Antibody variants against a Halothiobacillus STAS domain-containing protein

A helical tyrosine, offering both an aromatic ring and a hydroxyl group, marks the binding site on this STAS domain-containing protein from Halothiobacillus. The binder is an antibody Fv. All structures, and the direction of every change in binding, come from computation and have not been checked by experiment.

Target sequence: MDEQSMSESITLVTEPGKIMLRGALVRSQIERLASFDLPELDGQVPGTRMEVALGQVRAIDTAGLAFLLCWQSQAAARSVSVRYTHPPKALQPMMTVYGLKDLLAVDGL

Starting design: VH: QVQLQQWGAGLLKPSETLSLTCAVYGGSFSGYDYSWIRQPPGKGLEWIGEIDHTLSTYYNPSLKSRVTMSVDTSKNQFSLKVSSVTAADTAVYFCARAILNNGKAAVWGKGTTVTVSS VL: QSVLTQPPSASGTPGQRVSISCSGSSSLIRRSVVWWYQQLPGTAPKLLIFLDNKRPSGVPDRFSGSKSGTSASLAISGLRSEDEADYYCAALDLRQWAVVFGTGTKVTVL

Co-folded model of the target and the binder:
């Protein structure tokens, strides 16, 4: 992998009730993930909320949007809500096009 | 209202290349994903592939070796080619916009029947 | 290859509730999102449910979706003659970036 590809790799840091995503949330990086599980979900109490911070996400495409929807769906199946914070600017136009403004739980959108 | 119109040859011989075109009118072409889906007579839906808004292509793994999709942005059109057809490729072929969405952006063509002679 | 399995048929009388299951791998159901489509005879599919359980504008609330574990379900309450159609679930395989349609269920209104 070249240096550009390695710097775009998806990584995350977990804290109680919070996940910080980093890198490029795009198809080429998503397909390389070892797991599509929302981390720490098994330890969350039903009725609580998890924050997923996107402030270090450098890029997002349609696969990235689908990935966020999949995590939200996993949490909802366990009665856990997800709130996405500090979204990358590219997310808003995609949410408008696909009619997800009120359906993906993104702060400030 | 956004509409998709599709056309192409409906009768093919084995080993020929299936070629279909779909045009978008009444709305924006750019910024959406575009897909082809097929349905053999009396059978279920099979996703063939899509072109995303960055013009990257993605194909059903079972068809990948025979499928090519392309776009002509100057004409607001996208196309499907399936090489080396057999009777198993006989189906109604649908083009569609934004099939992974909340229904507002999703638009389907009316379908094109393609028959591959035996 | 990834498969979403549905019963081939379901039936009911007007006013009844009909449920259609959609079973698949954890990667297609639990870890992904599910769509449901209605296909009236001779027409293109129409979206009924997105994001597991949300209805697009214009879809009656007698259509509902749910999922649990490796199974998703579409329920039609207050069955009407115009609901006689084929129904397909769909999910996204995130690793291969491929849409997988279910095997389809023909609903007959008796």
């Amino acid at each position: 992998m070249d240096e550009q590809s390695m710097s775009e790799s998806i990584t995350l840091v977990t804290e109680p009730g919070k996940i910080m995503l980093r890198g490029a949330l795009v198809r080429s990086q998503i397909e390389r993930l070892a797991s599509f599980d929302l981390p720490e979900l098994d330890g969350q109490v039903p009725g609580t909320r998890m924050e997923v911070a996107l402030g270090q996400v450098r890029a997002i495409d349609t696969a990235g949007l689908a990935f966020l929807l999949c995590w939200q769906s996993q949490a909802a199946a366990r009665s856990v809500s997800v709130r996405y914070t500090h979204p990358p600017k590219a997310l808003q136009p995609m949410m408008t096009v696909y009619g997800l403004k009120d359906l993906l739980a993104v702060d400030g959108l | 209202q956004v509409q998709l119109q599709q056309w192409g040859a409906g009768l093919l011989k084995p080993s020929e290349t299936l070629s279909l075109t779909c045009a978008v009118y009444g709305g924006s072409f750019s910024g959406y994903d575009y897909s082809w889906i097929r349905q053999p007579p009396g059978k279920g839906l099979e996703w063939i592939g899509e072109i995303d808004h960055t013009l990257s292509t993605y194909y059903n793994p079972s068809l990948k070796s025979r499928v090519t999709m392309s776009v002509d942005t100057s004409k607001n059109q996208f196309s499907l080619k399936v090489s080396s057809v057999t009777a198993a490729d006989t189906a109604v072929y649908f083009c569609a916009r934004a099939i992974l969405n909340n229904g507002k952006a999703a638009v389907w063509g009316k379908g094109t029947t393609v028959t591959v002679s035996s | 290859q990834s498969v979403l399995t549905q019963p081939p048929s379901a039936s009911g009388t007007p006013g009844q509730r009909v449920s259609i299951s959609c079973s698949g791998s954890s990667s297609l159901i639990r870890r992904s999102v599910v769509w449901w489509y209605q296909q009236l005879p001779g027409t293109a599919p129409k979206l009924l449910i997105f994001l597991d359980n949300k209805r697009p504008s214009g879809v009656p609330d007698r259509f509902s979706g749910s999922k649990s574990g490796t199974s998703a379900s579409l329920a039609i309450s207050g069955l009407r003659s115009e609901d006689e159609a084929d129904y397909y679930c769909a999910a996204l395989d995130l690793r291969q970036w491929a849409v997988v349609f279910g095997t389809g269920t023909k609903v007959t209104v008796l």

That tyrosine is Tyr98. Target residues have no prefix, while H: and L: mark the binder's heavy and light chains, each numbered sequentially rather than by an antibody scheme. Every variant is made from the running best and compared with it, and only improvements are carried forward.

What does swapping H:histidine 53 to tyrosine do? The modelled interface improves, and this variant becomes the running best. In CDR-H2, histidine hydrogen bonds to Thr62 and touches Met94. Tyrosine spreads across Met94, Val97 and Tyr98, while H:Asp52 takes over the bond to Thr62. The larger ring probably helps by covering more nonpolar surface.

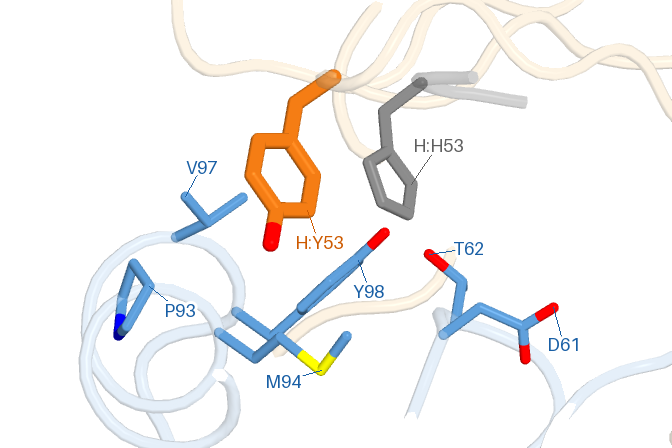
H:histidine 53 (gray) to tyrosine (orange), with target residues in blue, including Thr62, Met94, Val97 and Tyr98. Dashes in these pictures mark polar contacts in a single prediction; the discussion ignores those that don't recur across predictions.

How does L:arginine 31 to lysine fare in CDR-L1? Predicted affinity holds about steady, so arginine stays. Lysine gives up packing against Phe36 and Gln74 but keeps the salt bridge to Asp37, and its backbone hydrogen bonds to Gln74. Either basic side chain seems to suit this spot.

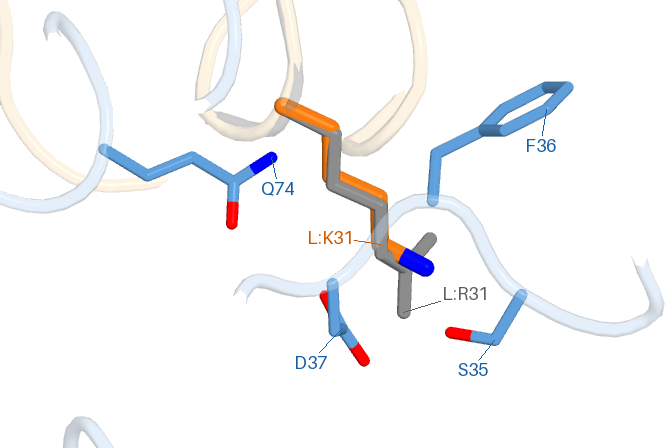
L:arginine 31 to lysine, beside Phe36, Asp37 and Gln74.

What follows from L:arginine 95 to leucine in CDR-L3? Predicted affinity decreases sharply. Arginine hydrogen bonds to the backbone of Glu31 and Leu33 and rests against Glu31 and Phe36. Leucine keeps only the Phe36 contact. Its side chain cannot donate hydrogen bonds, which likely accounts for the loss.

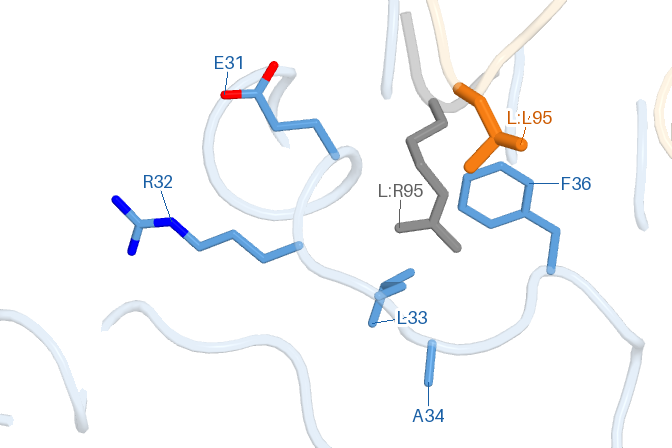
L:arginine 95 to leucine, near Glu31, Leu33 and Phe36.

Does L:arginine 31 to serine make a difference? The modelled interface fares about the same, and the swap is not kept. The salt bridge and packing give way to a hydrogen bond with Asp37 and another from the binder's backbone to Gln74. A neutral polar partner for Asp37 apparently suffices here.

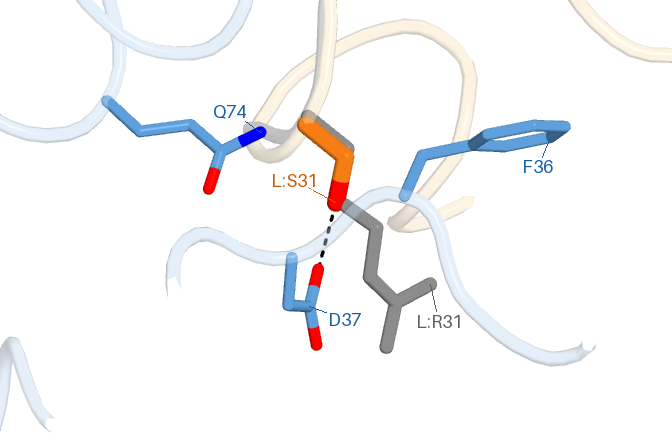
L:arginine 31 to serine, with Phe36, Asp37 and Gln74.

What about L:arginine 95 to asparagine? This swap is predicted to diminish binding greatly. The Phe36 contact survives, but the bonds to the Glu31 and Leu33 backbone disappear, and H:Tyr53 loses Val97 and Tyr98. Asparagine can donate hydrogen bonds, so the position seems to need arginine's reach, its charge or both.

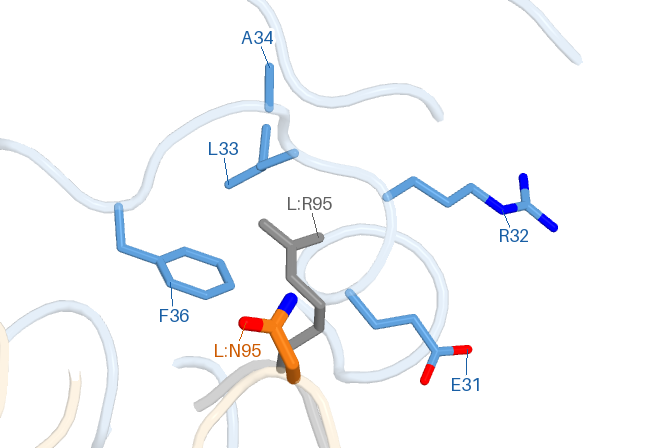
L:arginine 95 to asparagine, near Glu31, Leu33 and Phe36.

How does the design respond to H:aspartate 52 to lysine in CDR-H2? The modelled interface deteriorates severely. Lysine lies against Thr62 without aspartate's hydrogen bond, and the backbone bonds from H:Thr57 to Arg27 and from L:Ser32 to Ser73 also go. A long, positive side chain probably cannot stand in for a short hydrogen bond acceptor here.

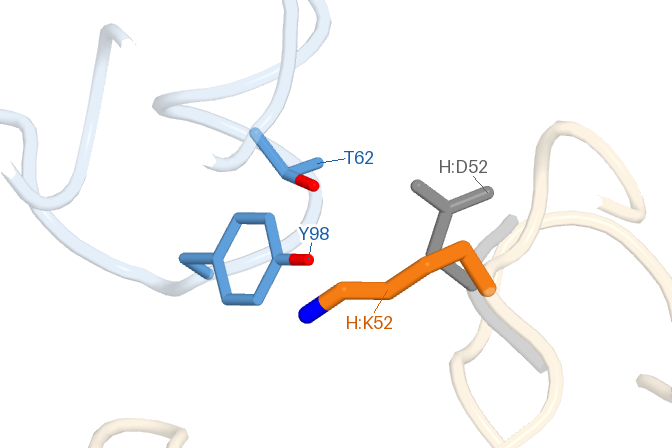
H:aspartate 52 to lysine, beside Thr62 and Tyr98.

What is the effect of L:leucine 51 to phenylalanine in CDR-L2? Predicted affinity decreases. The ring retains leucine's contacts with Leu69 and Leu103 and adds Leu100, while L:Val33 loses touch with Leu69. Crowding is possible, but the contacts do not clearly explain the result.

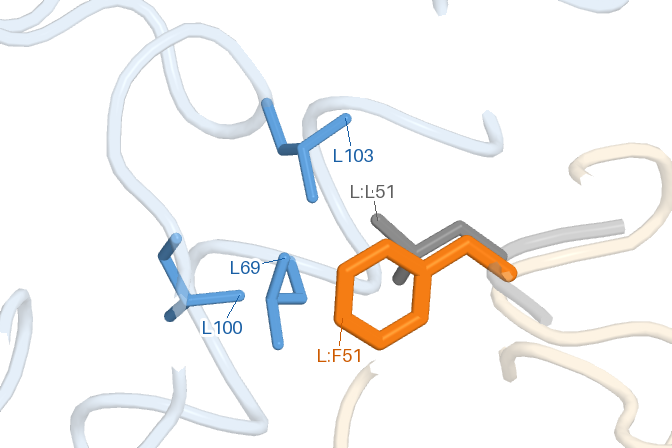
L:leucine 51 to phenylalanine, with Leu69, Leu100 and Leu103.

Where does L:arginine 31 to phenylalanine lead? Predicted affinity decreases steeply. The ring touches Phe36, Asp37 and Cys70, but the salt bridge is gone, L:Ser32 loses its bond to Ser73, and L:Val33 leaves Cys70. Arginine, lysine and serine all give Asp37 a polar partner, so a bulky nonpolar group beside that charge is a likely cause.

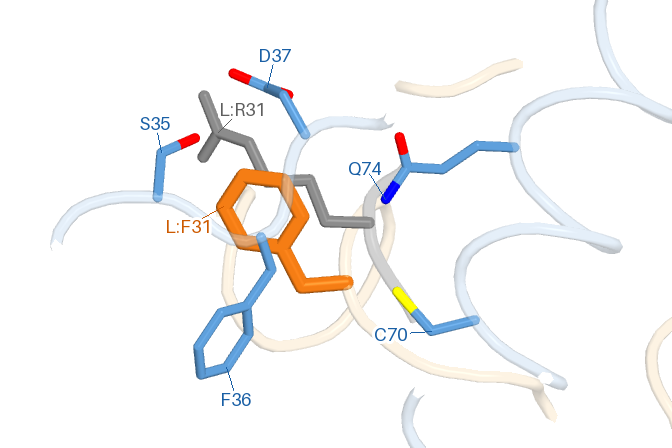
L:arginine 31 to phenylalanine, near Phe36, Asp37, Cys70 and Gln74.

What happens with H:aspartate 33 to asparagine in CDR-H1? The swap is predicted to diminish binding. Both residues touch Tyr98 and hydrogen bond to it, so their own contacts offer no explanation. Removing the charge may matter, as may the lost contact between H:Tyr53 and Tyr98.

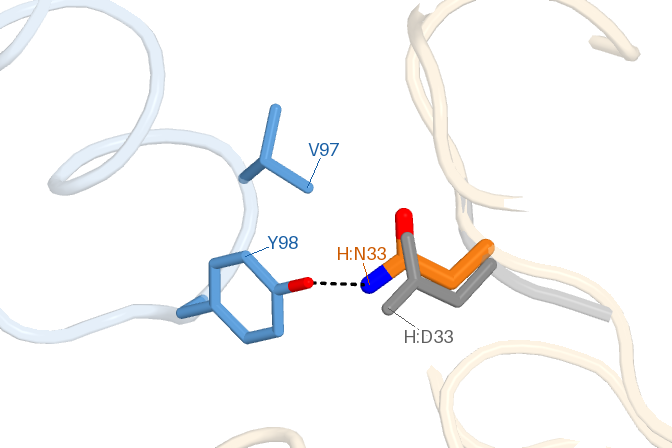
H:aspartate 33 to asparagine, beside Val97 and Tyr98.

How does H:asparagine 101 to phenylalanine fare in CDR-H3? Predicted affinity increases, and the swap joins H:Tyr53 in the running best. Asparagine touches only Tyr98, whereas phenylalanine also reaches Thr62, Leu65, Ala66 and Leu69. Covering this largely nonpolar helical surface appears to outweigh losing the hydrogen bond from H:Asp33 to Tyr98.

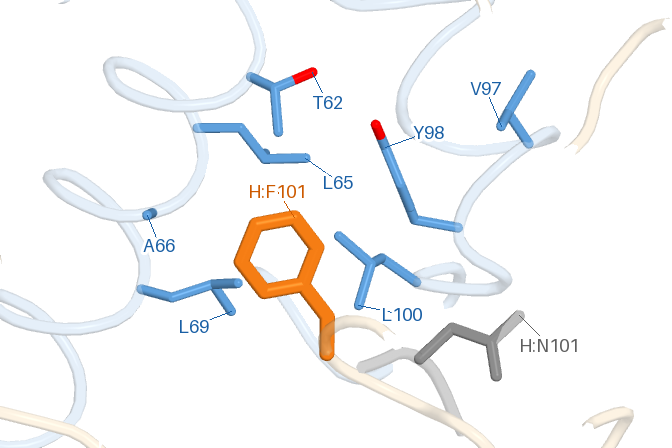
H:asparagine 101 to phenylalanine, among Thr62, Leu65, Ala66, Leu69 and Tyr98.

What comes of H:threonine 57 to valine in CDR-H2? Predicted affinity is essentially unchanged, and threonine remains. These similarly shaped residues only graze Arg27, so exchanging a hydroxyl for a methyl group presumably matters little to the target.

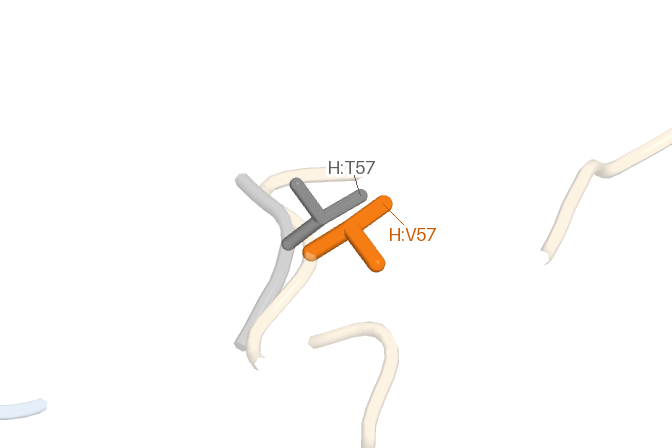
H:threonine 57 to valine, with no target residue close enough to be drawn.

What does H:phenylalanine 101 to glycine do? The modelled interface deteriorates greatly. Contacts with Thr62, Leu65, Ala66 and Leu69 vanish, and glycine hardly reaches Tyr98. H:Asp33 regains its bond to Tyr98 without making up the difference, which supports the idea that the ring's packing is what counts here.

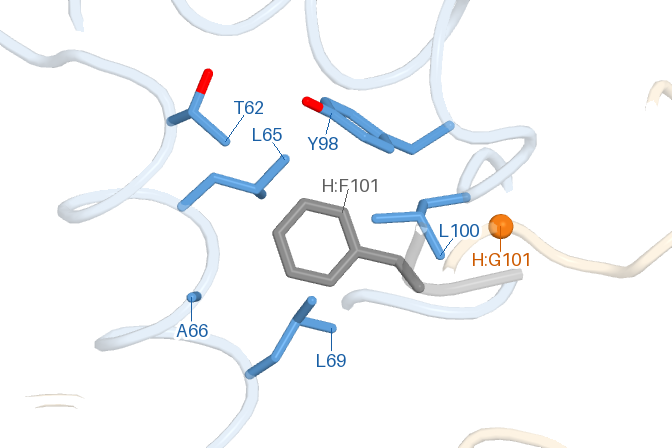
H:phenylalanine 101 to glycine, among Thr62, Leu65, Ala66, Leu69 and Tyr98.

Does L:serine 32 to threonine make a difference in CDR-L1? It is predicted to diminish binding. Serine's backbone hydrogen bonds to Ser73, whereas threonine merely brushes Cys70 and Ser73. Farther away, H:Asp52 loses its hold on Thr62. The branched side chain may shift how the loop sits.

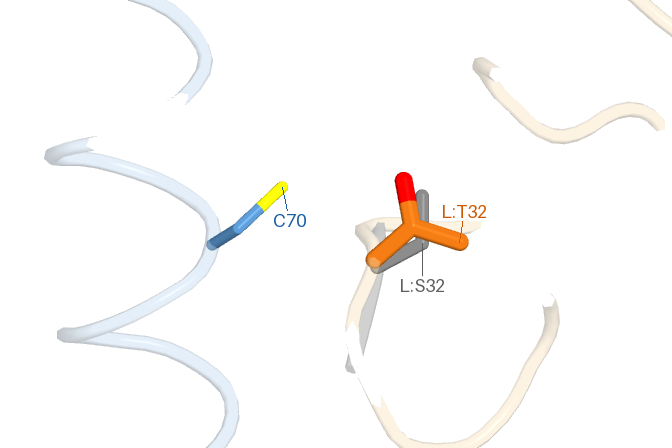
L:serine 32 to threonine, next to Cys70.

What about L:aspartate 52 to serine in CDR-L2? Predicted affinity decreases. Aspartate hydrogen bonds to Ser73, while serine makes no lasting contact with the target, probably because it is too short. The backbone bond from L:Ser32 to Ser73 is lost as well.

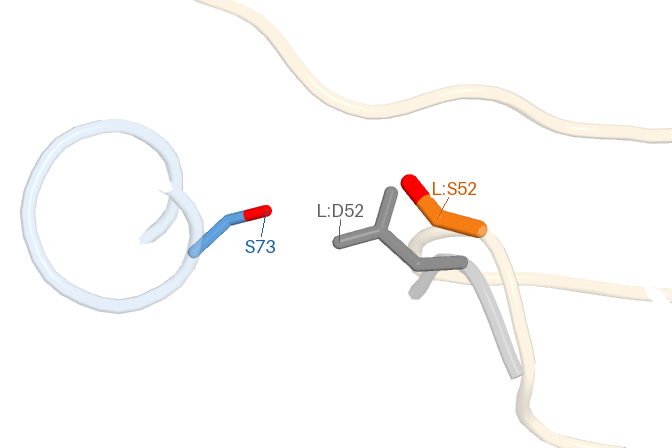
L:aspartate 52 to serine, with the target's Ser73.

How does the design respond to L:leucine 94 to aspartate in CDR-L3? The modelled interface deteriorates. Leucine nestles among Phe36, Ala66, Phe67 and Cys70, and aspartate keeps only Phe36. A carboxylate is costly to remove from water, which likely makes it a poor match for this hydrophobic patch.

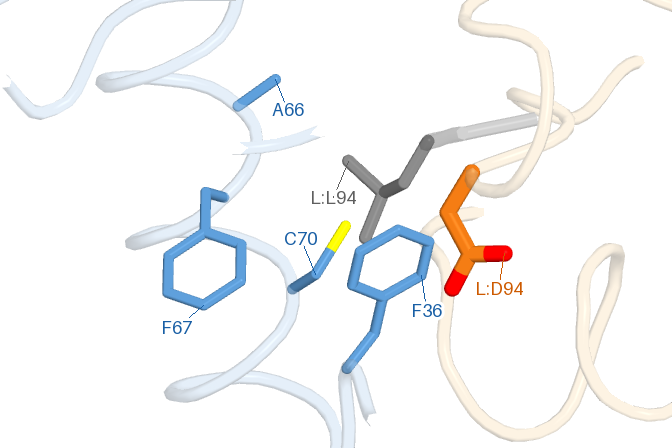
L:leucine 94 to aspartate, with Phe36, Ala66, Phe67 and Cys70.

What follows from L:serine 32 to tyrosine? This swap is predicted to diminish binding. Tyrosine gains packing against Phe36 and Cys70 but forfeits the backbone bond to Ser73. Threonine loses the same bond, suggesting that a small side chain lets the backbone sit where it can form.

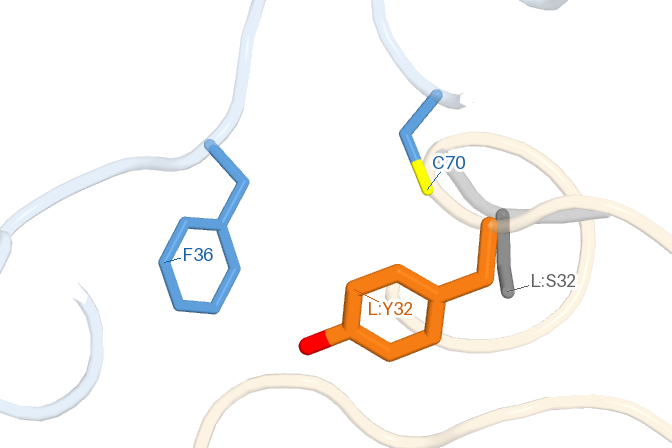
L:serine 32 to tyrosine, beside Phe36 and Cys70.

What is the effect of L:leucine 94 to tyrosine? Predicted affinity decreases sharply. Tyrosine keeps all of leucine's partners and adds a hydrogen bond to the Ala66 backbone, so the local contacts do not explain the drop. Elsewhere, H:Asp52 loses Thr62 and approaches the like-charged Asp61, and H:Tyr53 leaves Val97. The larger ring may be displacing the binder.

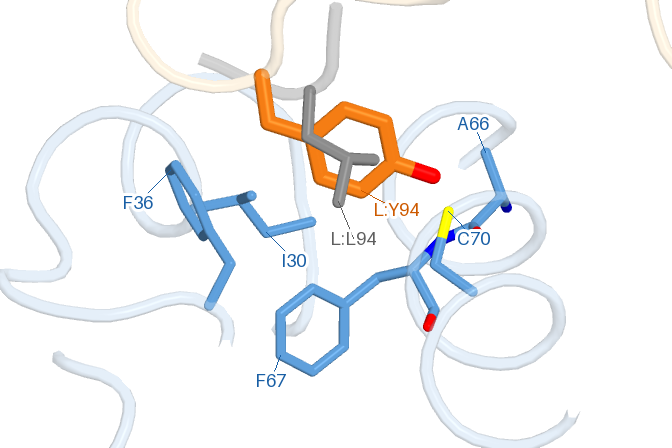
L:leucine 94 to tyrosine, with Ile30, Phe36, Ala66, Phe67 and Cys70.

The best design overall combines H:histidine 53 to tyrosine with H:asparagine 101 to phenylalanine, and its predicted affinity is far higher than that of the start.

Final design: VH: QVQLQQWGAGLLKPSETLSLTCAVYGGSFSGYDYSWIRQPPGKGLEWIGEIDYTLSTYYNPSLKSRVTMSVDTSKNQFSLKVSSVTAADTAVYFCARAILFNGKAAVWGKGTTVTVSS VL: QSVLTQPPSASGTPGQRVSISCSGSSSLIRRSVVWWYQQLPGTAPKLLIFLDNKRPSGVPDRFSGSKSGTSASLAISGLRSEDEADYYCAALDLRQWAVVFGTGTKVTVL

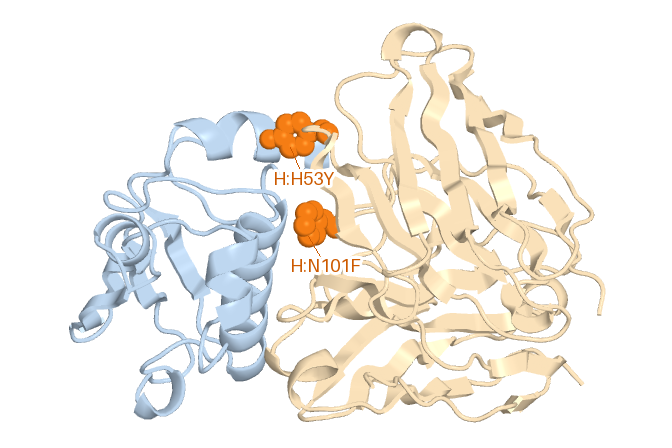
The whole final complex, with the target pale blue, the binder pale orange and the side chains that differ from the start as orange spheres.

What does this target want from a binder? The predictions favor aromatic rings around Tyr98, with H:Tyr53 covering Met94 and Val97 and H:Phe101 reaching Leu65, Ala66 and Leu69. On the light chain they favor medium-sized aliphatic side chains, with L:Leu51 against Leu69 and Leu103 and L:Leu94 among Phe36, Ala66, Phe67 and Cys70.

The favored polar contacts run from L:Arg95 to the backbone of Glu31 and Leu33, from H:Asp52 to Thr62, and from L:Asp52 and the backbone of L:Ser32 to Ser73. There is some freedom at L:31, where arginine, lysine or serine can face Asp37, and at H:57, which accepts threonine or valine.

The predictions argue against aromatic rings at L:31, L:51 and L:94, a negative charge at L:94, and glycine at H:101. They also disfavor enlarging L:Ser32, shortening L:Arg95, or giving up the aspartates at H:33, H:52 and L:52.